# Reading a nanobody interface with a Kribbella universal stress protein

The target, a universal stress protein family protein from Kribbella: MRGNDTKDDQNGWFDVAVLVEREVTGTAARRMVELYQMKSAPLRYNLVRSRLATPETEADQLMQKSLERLESLGVEVTGTVTDQEPIEALADLVGVTSSEEAVVVTDRHRVAEMFRRDLASQARTRLDLPLFHLVNR

The starting nanobody (VHH): QVQLQESGGGLVQAGGSLRLSCAASGFKVSFYKMGWYRQAPGKEREFVAWIGVSGSTDYADSVKGRFTISRDNAKNTVYLQMNSLKPEDTAVYYCARLGEGGGGSRIYWGQGTQVTVSS

The predicted pose of the binder on its target:
């Protein structure tokens, strides 16, 4: 059965778009799953990371580890590493996946980082959907 | 652009073996749940096997113990090893990138490869 009516309530997936600055650590993965554990619908996390200024091999390896950590907690996952700017990539992902909510996962930023450091604030400005910010420990 | 290209199908005698390949481009196979489905004439497409991001697998009951799904991430290719083939395995076999069904997710299908198992 495919192709008909599948985009409606009958499929019941709860999709989450996840912008990953670098990776999803084990702690962040557990917290991400906890955010939605009371939902009755099946959960799917759609991850995107920009590779700008990062060698492709490292970005792919980190995405692979992030996806495995989440899948090991019993949720469905997809991943993309892209050349787009991070906020644009997240916006596109929300549209393509029809995600219900978004999560931004960042590392802790050091005091010495000069400026604009909060991808979550940028995402909230750009997007009009519920959004959570998780910081890797 | 996402593309999936199956190969390795053909005619084989019952009891024989075949290995199907699915070469992917436009994405990394290891970032998605990947699957094999099949469709016999006049029937709906049915699930055969999937391999998850972590490498976990599952199979339709009708093929358990006979078929093995695997992948080679370096070649960006998914395989279906089919052993102890039976006439009822005759079908067009499709590789799929799974978005887990409905919602706004898209399932990307290959063009299919014919497997025919003769008595």
């Amino acid at each position: 059965m495919r192709g008909n009516d599948t985009k409606d309530d009958q499929n019941g997936w709860f999709d989450v778009a996840v912008l990953v600055e670098r990776e999803v650590t084990g702690t962040a993965a557990r917290r991400m799953v906890e955010l939605y554990q009371m939902k009755s619908a099946p959960l799917r996390y759609n991850l995107v990371r920009s590779r700008l200024a990062t060698p492709e091999t490292e970005a792919d390896q980190l995405m692979q580890k992030s996806l495995e950590r989440l899948e090991s907690l019993g949720v469905e996952v997809t991943g993309t590493v892209t050349d787009q700017e991070p906020i644009e990539a997240l916006a596109d992902l929300v549209g393509v996946t029809s995600s219900e909510e978004a999560v931004v996962v960042t590392d802790r930023h050091r005091v010495a980082e000069m400026f604009r450091r909060d991808l979550a604030s940028q995402a909230r400005t750009r997007l009009d959907l519920p959004l959570f910010h998780l910081v890797n420990r | 652009q996402v593309q999936l290209q199956e190969s390795g199908g053909g005619l084989v005698q019952a009891g024989g073996s075949l290995r199907l390949s699915c070469a992917a481009s436009g994405f990394k196979v290891s970032f998605y749940k990947m699957g094999w489905y099949r469709q016999a004439p006049g029937k709906e497409r049915e699930f055969v096997a999937w391999i998850g991001v972590s490498g976990s697998t599952d199979y339709a009951d009708s093929v358990k113990g006979r078929f093995t799904i695997s992948r080679d991430n370096a070649k960006n290719t998914v395989y279906l090893q089919m052993n102890s083939l039976k006439p009822e395995d005759t079908a067009v076999y499709y590789c799929a990138r799974l978005g887990e069904g409905g919602g706004g997710s898209r399932i990307y299908w290959g063009q299919g490869t014919q497997v025919t198992v003769s008595s």

The site centred on a target helix carrying D60, M63, Q64, L67 and E71, and a neighbouring strand running from E76 to V81. Numbering is sequential along each chain and follows no antibody scheme.

In the binder's CDR1, F31 lay across both helix and strand, while K28 and K33 formed salt bridges with target D60 and E76, respectively. CDR2 met target E71 through V53 and S54, and CDR3 gathered around target R44.

All structures and outcomes here were computed, and none was confirmed by experiment. Every replacement was in the binder, and each mutant was made from the running best and compared with it.

## The helix face and the CDR3 loop

F31→Q was predicted to be strongly deleterious. The phenylalanine had rested against target D60, M63, Q64, L67, G79 and V81, with a main-chain hydrogen bond to G79. With glutamine there, the nanobody could not be placed reliably. A flexible, polar amide was probably a poor substitute for a flat ring among the target's methionine, leucine and valine side chains.

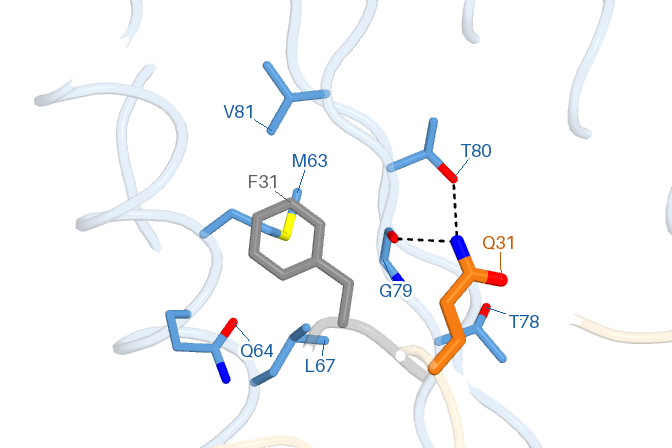
F31→Q near target M63, Q64, L67 and V81, with the old side chain in gray, the new one in orange and target residues in blue. Throughout, dashed lines are the polar contacts of just the one model drawn; the text follows the consensus of the predictions, so the two can differ.

Predicted affinity was lower for G102→W + S105→D. Binder position 102 made no consistent contact as either glycine or tryptophan. Binder S105 had hydrogen-bonded to target R44, whereas the aspartate found no lasting partner, despite a charge that might have suited arginine. The cost could have come from that lost bond or from the effect of a bulky residue on a glycine-rich loop.

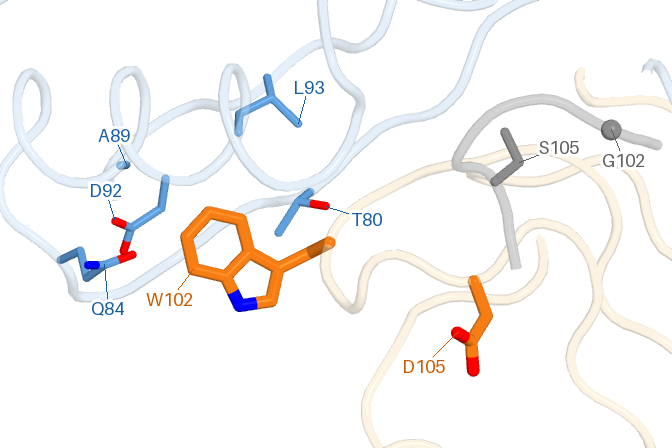
G102→W + S105→D with target T80, Q84, A89, D92 and L93, the old binder overlaid on the new pose.

S54→K + G102→K gave much lower predicted affinity. Binder S54 had hydrogen-bonded to target E71 through both backbone and hydroxyl, while G102 had no regular partner. The mutant yielded no trustworthy complex. Lysine beside a glutamate looks attractive, but its long chain may have been unable to reproduce serine's close-range geometry. Its share of the loss could not be separated from that of the second lysine.

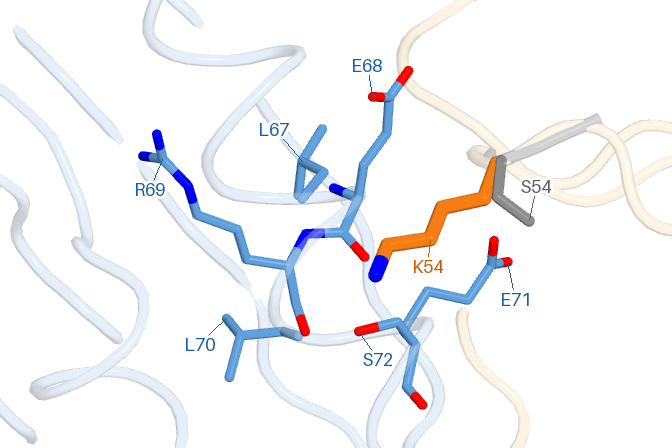
S54→K overlaid on the earlier pose, beside target L67, E68, E71 and S72.

The mutant F31→L + G102→I was predicted to be highly deleterious. No dependable binding mode remained to compare with the original, in which binder F31 spanned the target's helix and strand. Leucine kept the hydrophobic character, so the ring's size and shape may have mattered too, although isoleucine could also have restricted CDR3.

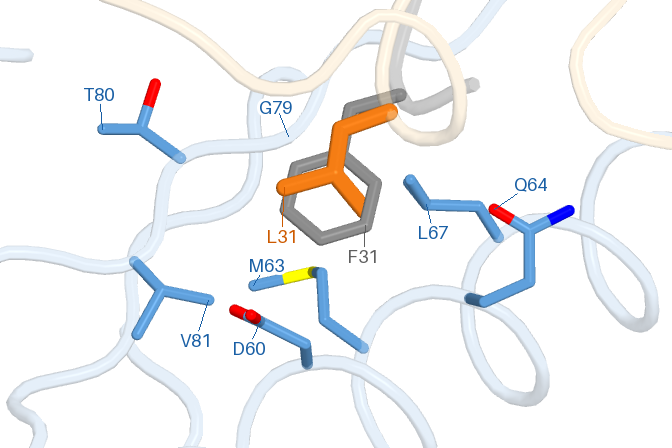
F31→L among target D60, M63, Q64, L67, G79 and V81.

## The strand around target T78 and its neighbours

With Y32→L + E100→Y, predicted affinity was much higher, and this mutant became the running best. Binder Y32 had leaned on target T78 and hydrogen-bonded to the backbone of G79; leucine kept only the T78 contact. Binder E100 had lain against target R44, whereas the tyrosine reached T78 and V96. The nanobody shifted, and its S105 lost the hydrogen bond to target R44.

Nonpolar packing around target T78 and V96 may have been worth more than the polar contacts given up, but neither replacement was tested alone.

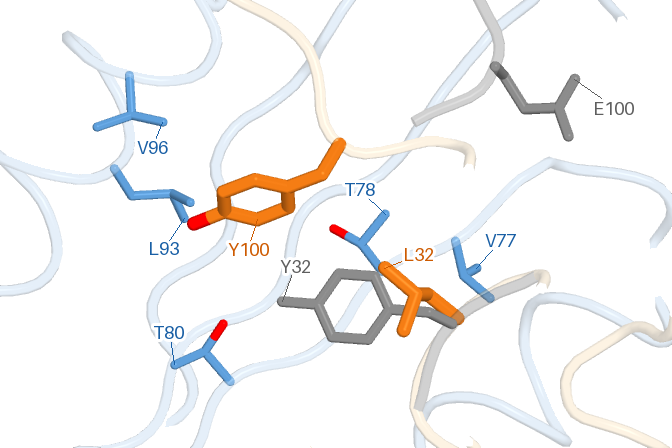
Y32→L + E100→Y near target T78, T80, L93 and V96, the old binder overlaid on the new pose.

Y100→P was predicted to be neutral, so tyrosine stayed. The binder moved, and in place of the tyrosine's contacts with target T78 and V96, proline settled against R44, N46 and T97. One patch of packing apparently made up for the other, suggesting that this position did not require an aromatic ring.

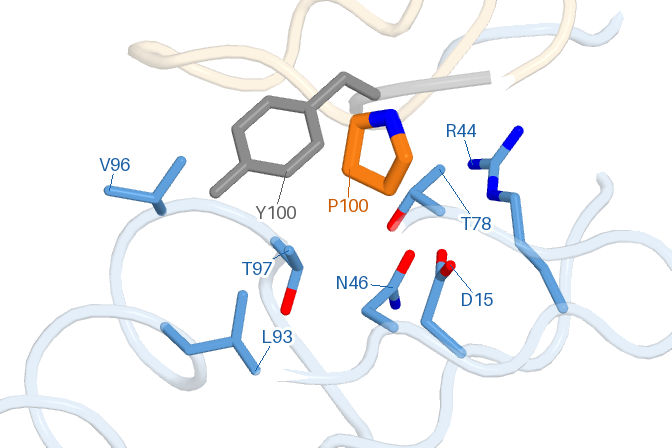
Y100→P with target R44, N46, T78, V96 and T97.

For S54→K + G99→Y, predicted affinity was far lower. Binder S54 had held target E71, and the backbone of binder G99 had hydrogen-bonded to target R44. The mutant's placement was too uncertain to read new contacts from. Lysine at 54 had now appeared in two heavy losses, which cast suspicion on it, though tyrosine might also have crowded the space that glycine occupied.

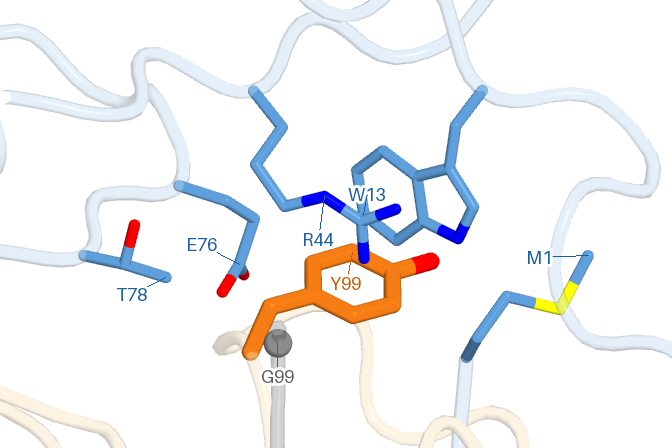
G99→Y overlaid on the earlier pose, near target W13, R44, E76 and T78.

F31→H + L32→Y came out as strongly deleterious in the prediction. The packing of binder F31 across the site and of L32 on target T78 gave way to a complex with no well-defined arrangement. Tyrosine at 32 had been compatible with the starting interface, so histidine was the likelier cause. Its ring is smaller and more polar than phenylalanine's, and presumably suited this hydrophobic patch less well.

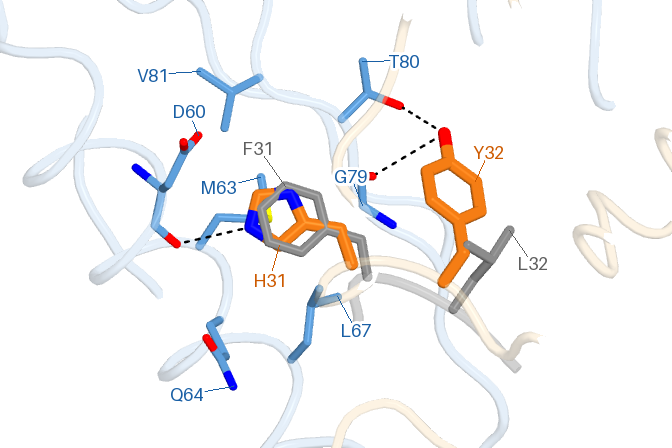
F31→H + L32→Y beside target D60, M63, Q64, L67, G79 and V81.

## CDR2 at target E71

G52→R was predicted to be beneficial and was carried forward. Glycine had only grazed target E71, whereas arginine lay against it, and the binder adjusted its position. The long side chain probably filled space that glycine had left empty. Its positive charge may also have suited this acidic stretch of helix, although the modelled contact was packing and no salt bridge was seen.

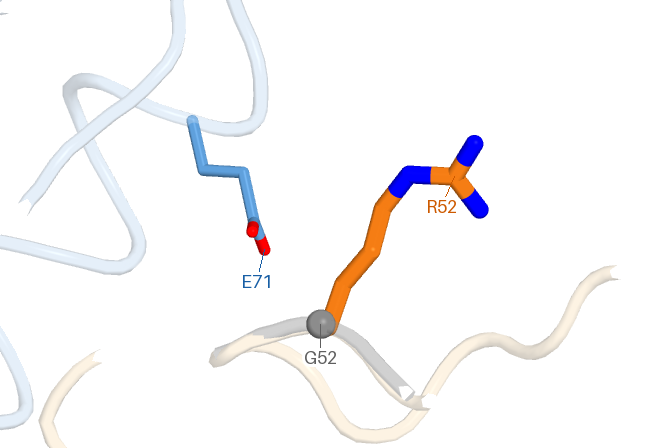
G52→R next to target E71.

V53→T lowered predicted affinity. Valine had touched target L67, E68, E71 and V77, with backbone hydrogen bonds to Q64 and E71. Threonine kept those bonds and added another to E71, but no longer packed against E68 or E71. Elsewhere, binder S105 gained hydrogen bonds to target Q10 and R44, and binder R106 was no longer close to the like-charged R44.

Those apparent gains did not explain the result. Since the two side chains are nearly the same shape, one plausible cost was burying a hydroxyl beside target L67 and V77.

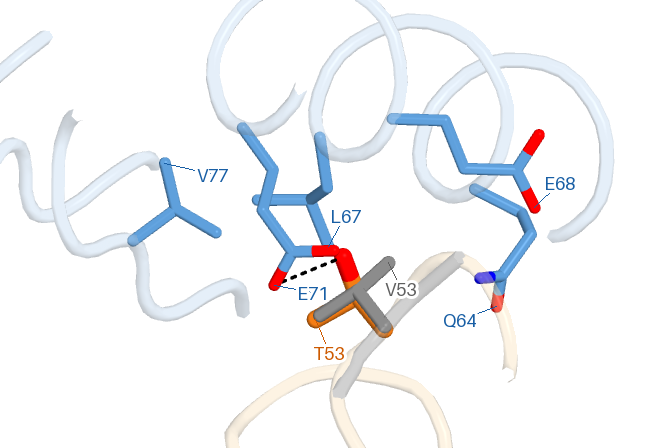
V53→T among target Q64, L67, E68, E71 and V77.

## The CDR3 rim and the central patch

Predicted affinity was essentially unchanged by L98→I + G101→M, and neither replacement was kept. Binder L98 had brushed target R44, E76 and T78, while isoleucine made no persistent contact. Position 101 only skimmed target V96, whether as glycine or methionine. There seemed to be little here for either replacement to lose or gain.

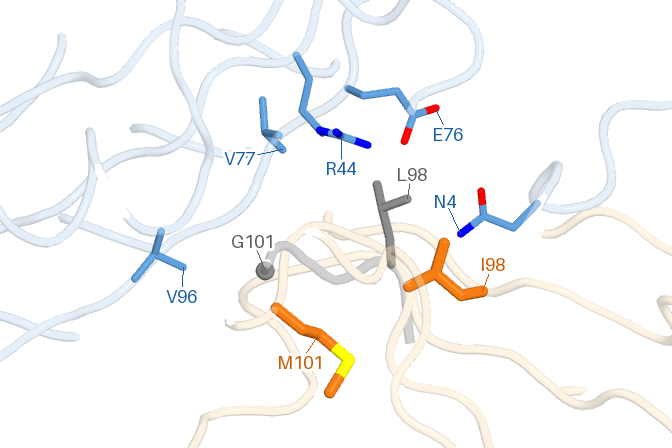
L98→I + G101→M with target N4, R44, E76, V77 and V96.

F31→R + V53→H was predicted to be severely deleterious. Both original residues had covered target L67, with binder F31 extending to M63 and V81, and binder V53 to V77. No credible docked arrangement emerged for the mutant. Acidic target residues lay nearby, but they probably could not compensate for placing charged or polar groups over this nonpolar surface. Either replacement might have been enough to cause the loss.

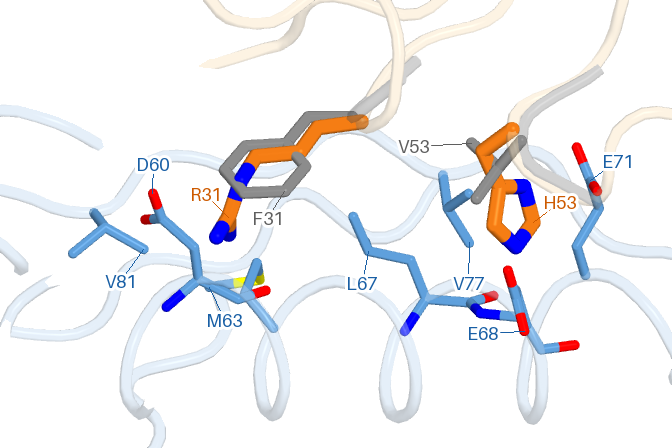
F31→R + V53→H overlaid on the earlier pose, with target D60, M63, L67, E71, V77 and V81.

The prediction for G104→L was neutral, leaving the running best as it was. Glycine had made glancing contact with target T6 and Q10. The binder shifted, and leucine found nothing to rest on consistently, so its added hydrophobic surface apparently went unused.

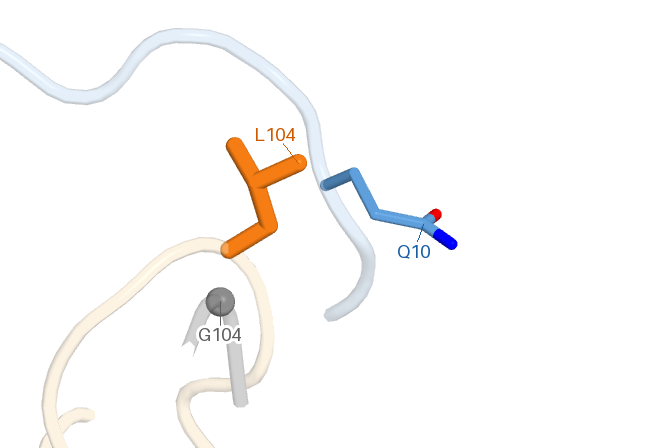
G104→L near target Q10.

Y100→L + S105→D gave higher predicted affinity and became the running best. Binder Y100 had by then been lying against target V96 and T97; leucine sat on T78 instead. Binder S105 had only just reached target D5 and Q10, whereas aspartate packed against Q10. As the nanobody repositioned, its R106 also came to rest on target T97.

S105→D had earlier belonged to a deleterious pair. Its effect may have depended on the surrounding loop, or its partner may have driven the outcome each time, so neither replacement could take sole credit.

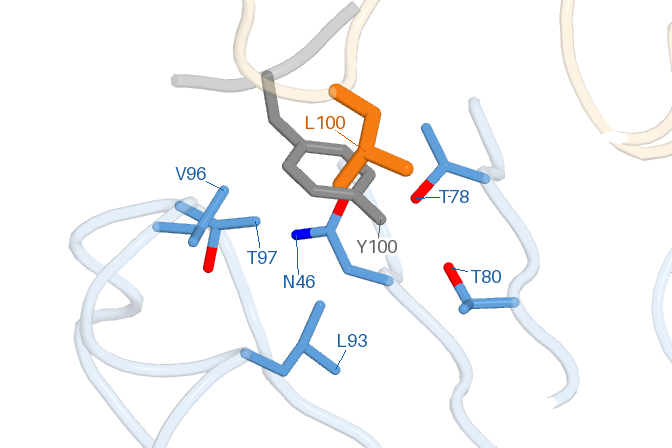
Y100→L with target N46, T78, T80, L93, V96 and T97.

## Polar contacts with target E71 and E76

S54→E made predicted affinity much lower. Serine had donated hydrogen bonds to target E71, and with glutamate the complex could no longer be modelled with confidence. Repulsion from target E71 and E68 was a likely contributor. Both mutants with lysine here had also fared badly, however, so a need for a small hydrogen-bond donor fitted the evidence better than charge alone.

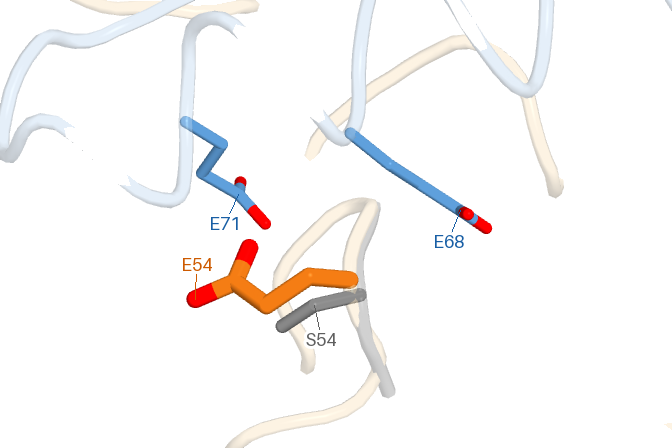
S54→E overlaid on the earlier pose, beside target E68 and E71.

K33→R was predicted to be neutral, and lysine was retained. Both side chains formed a salt bridge with target E76, which suggested that either way of presenting a positive charge was adequate.

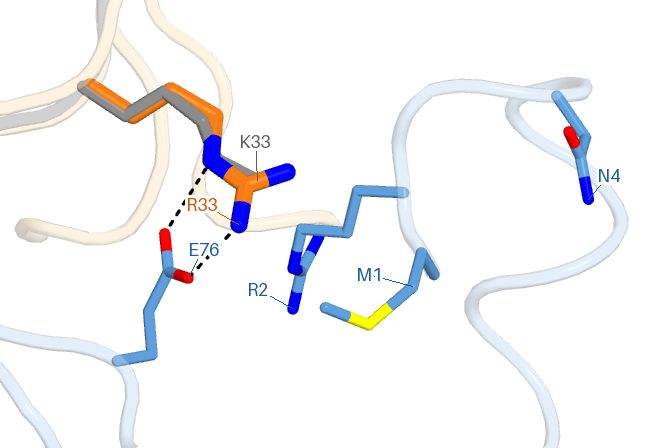
K33→R with target M1, R2, N4 and E76.

## The whole interface

The best design overall: QVQLQESGGGLVQAGGSLRLSCAASGFKVSFLKMGWYRQAPGKEREFVAWIRVSGSTDYADSVKGRFTISRDNAKNTVYLQMNSLKPEDTAVYYCARLGLGGGGDRIYWGQGTQVTVSS

It carried Y32→L + G52→R + E100→L + S105→D, with position 100 having passed through tyrosine. Its predicted affinity was much higher than that of the starting nanobody, and its interface was modelled with confidence.

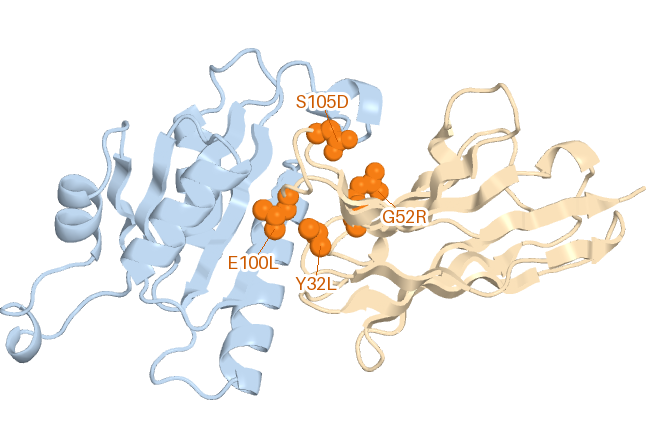
The final complex, with the target in pale blue, the binder in pale orange and side chains that differ from the start as orange spheres.

The predictions favored a binder built around phenylalanine at 31, spanning the target's helix and strand, with nonpolar valine at 53 over target L67 and V77 and a small hydrogen-bond donor at 54 facing target E71. Arginine at binder position 52 added packing against that glutamate, and either lysine or arginine at 33 served target E76. Binder K28 and S30 kept their polar contacts with target D60 and Q64 but were never varied.

Around target T78, the favored designs had hydrophobic side chains at binder positions 32 and 100, ending with leucine at both, alongside aspartate at 105 against target Q10. All of these arrived in pairs, so their separate contributions remained uncertain. Extra bulk at binder positions 101, 102 and 104 brought no predicted gain in the mutants tried. Above all, the predictions argued against replacing binder F31, making position 53 polar, or putting a long, charged side chain at 54.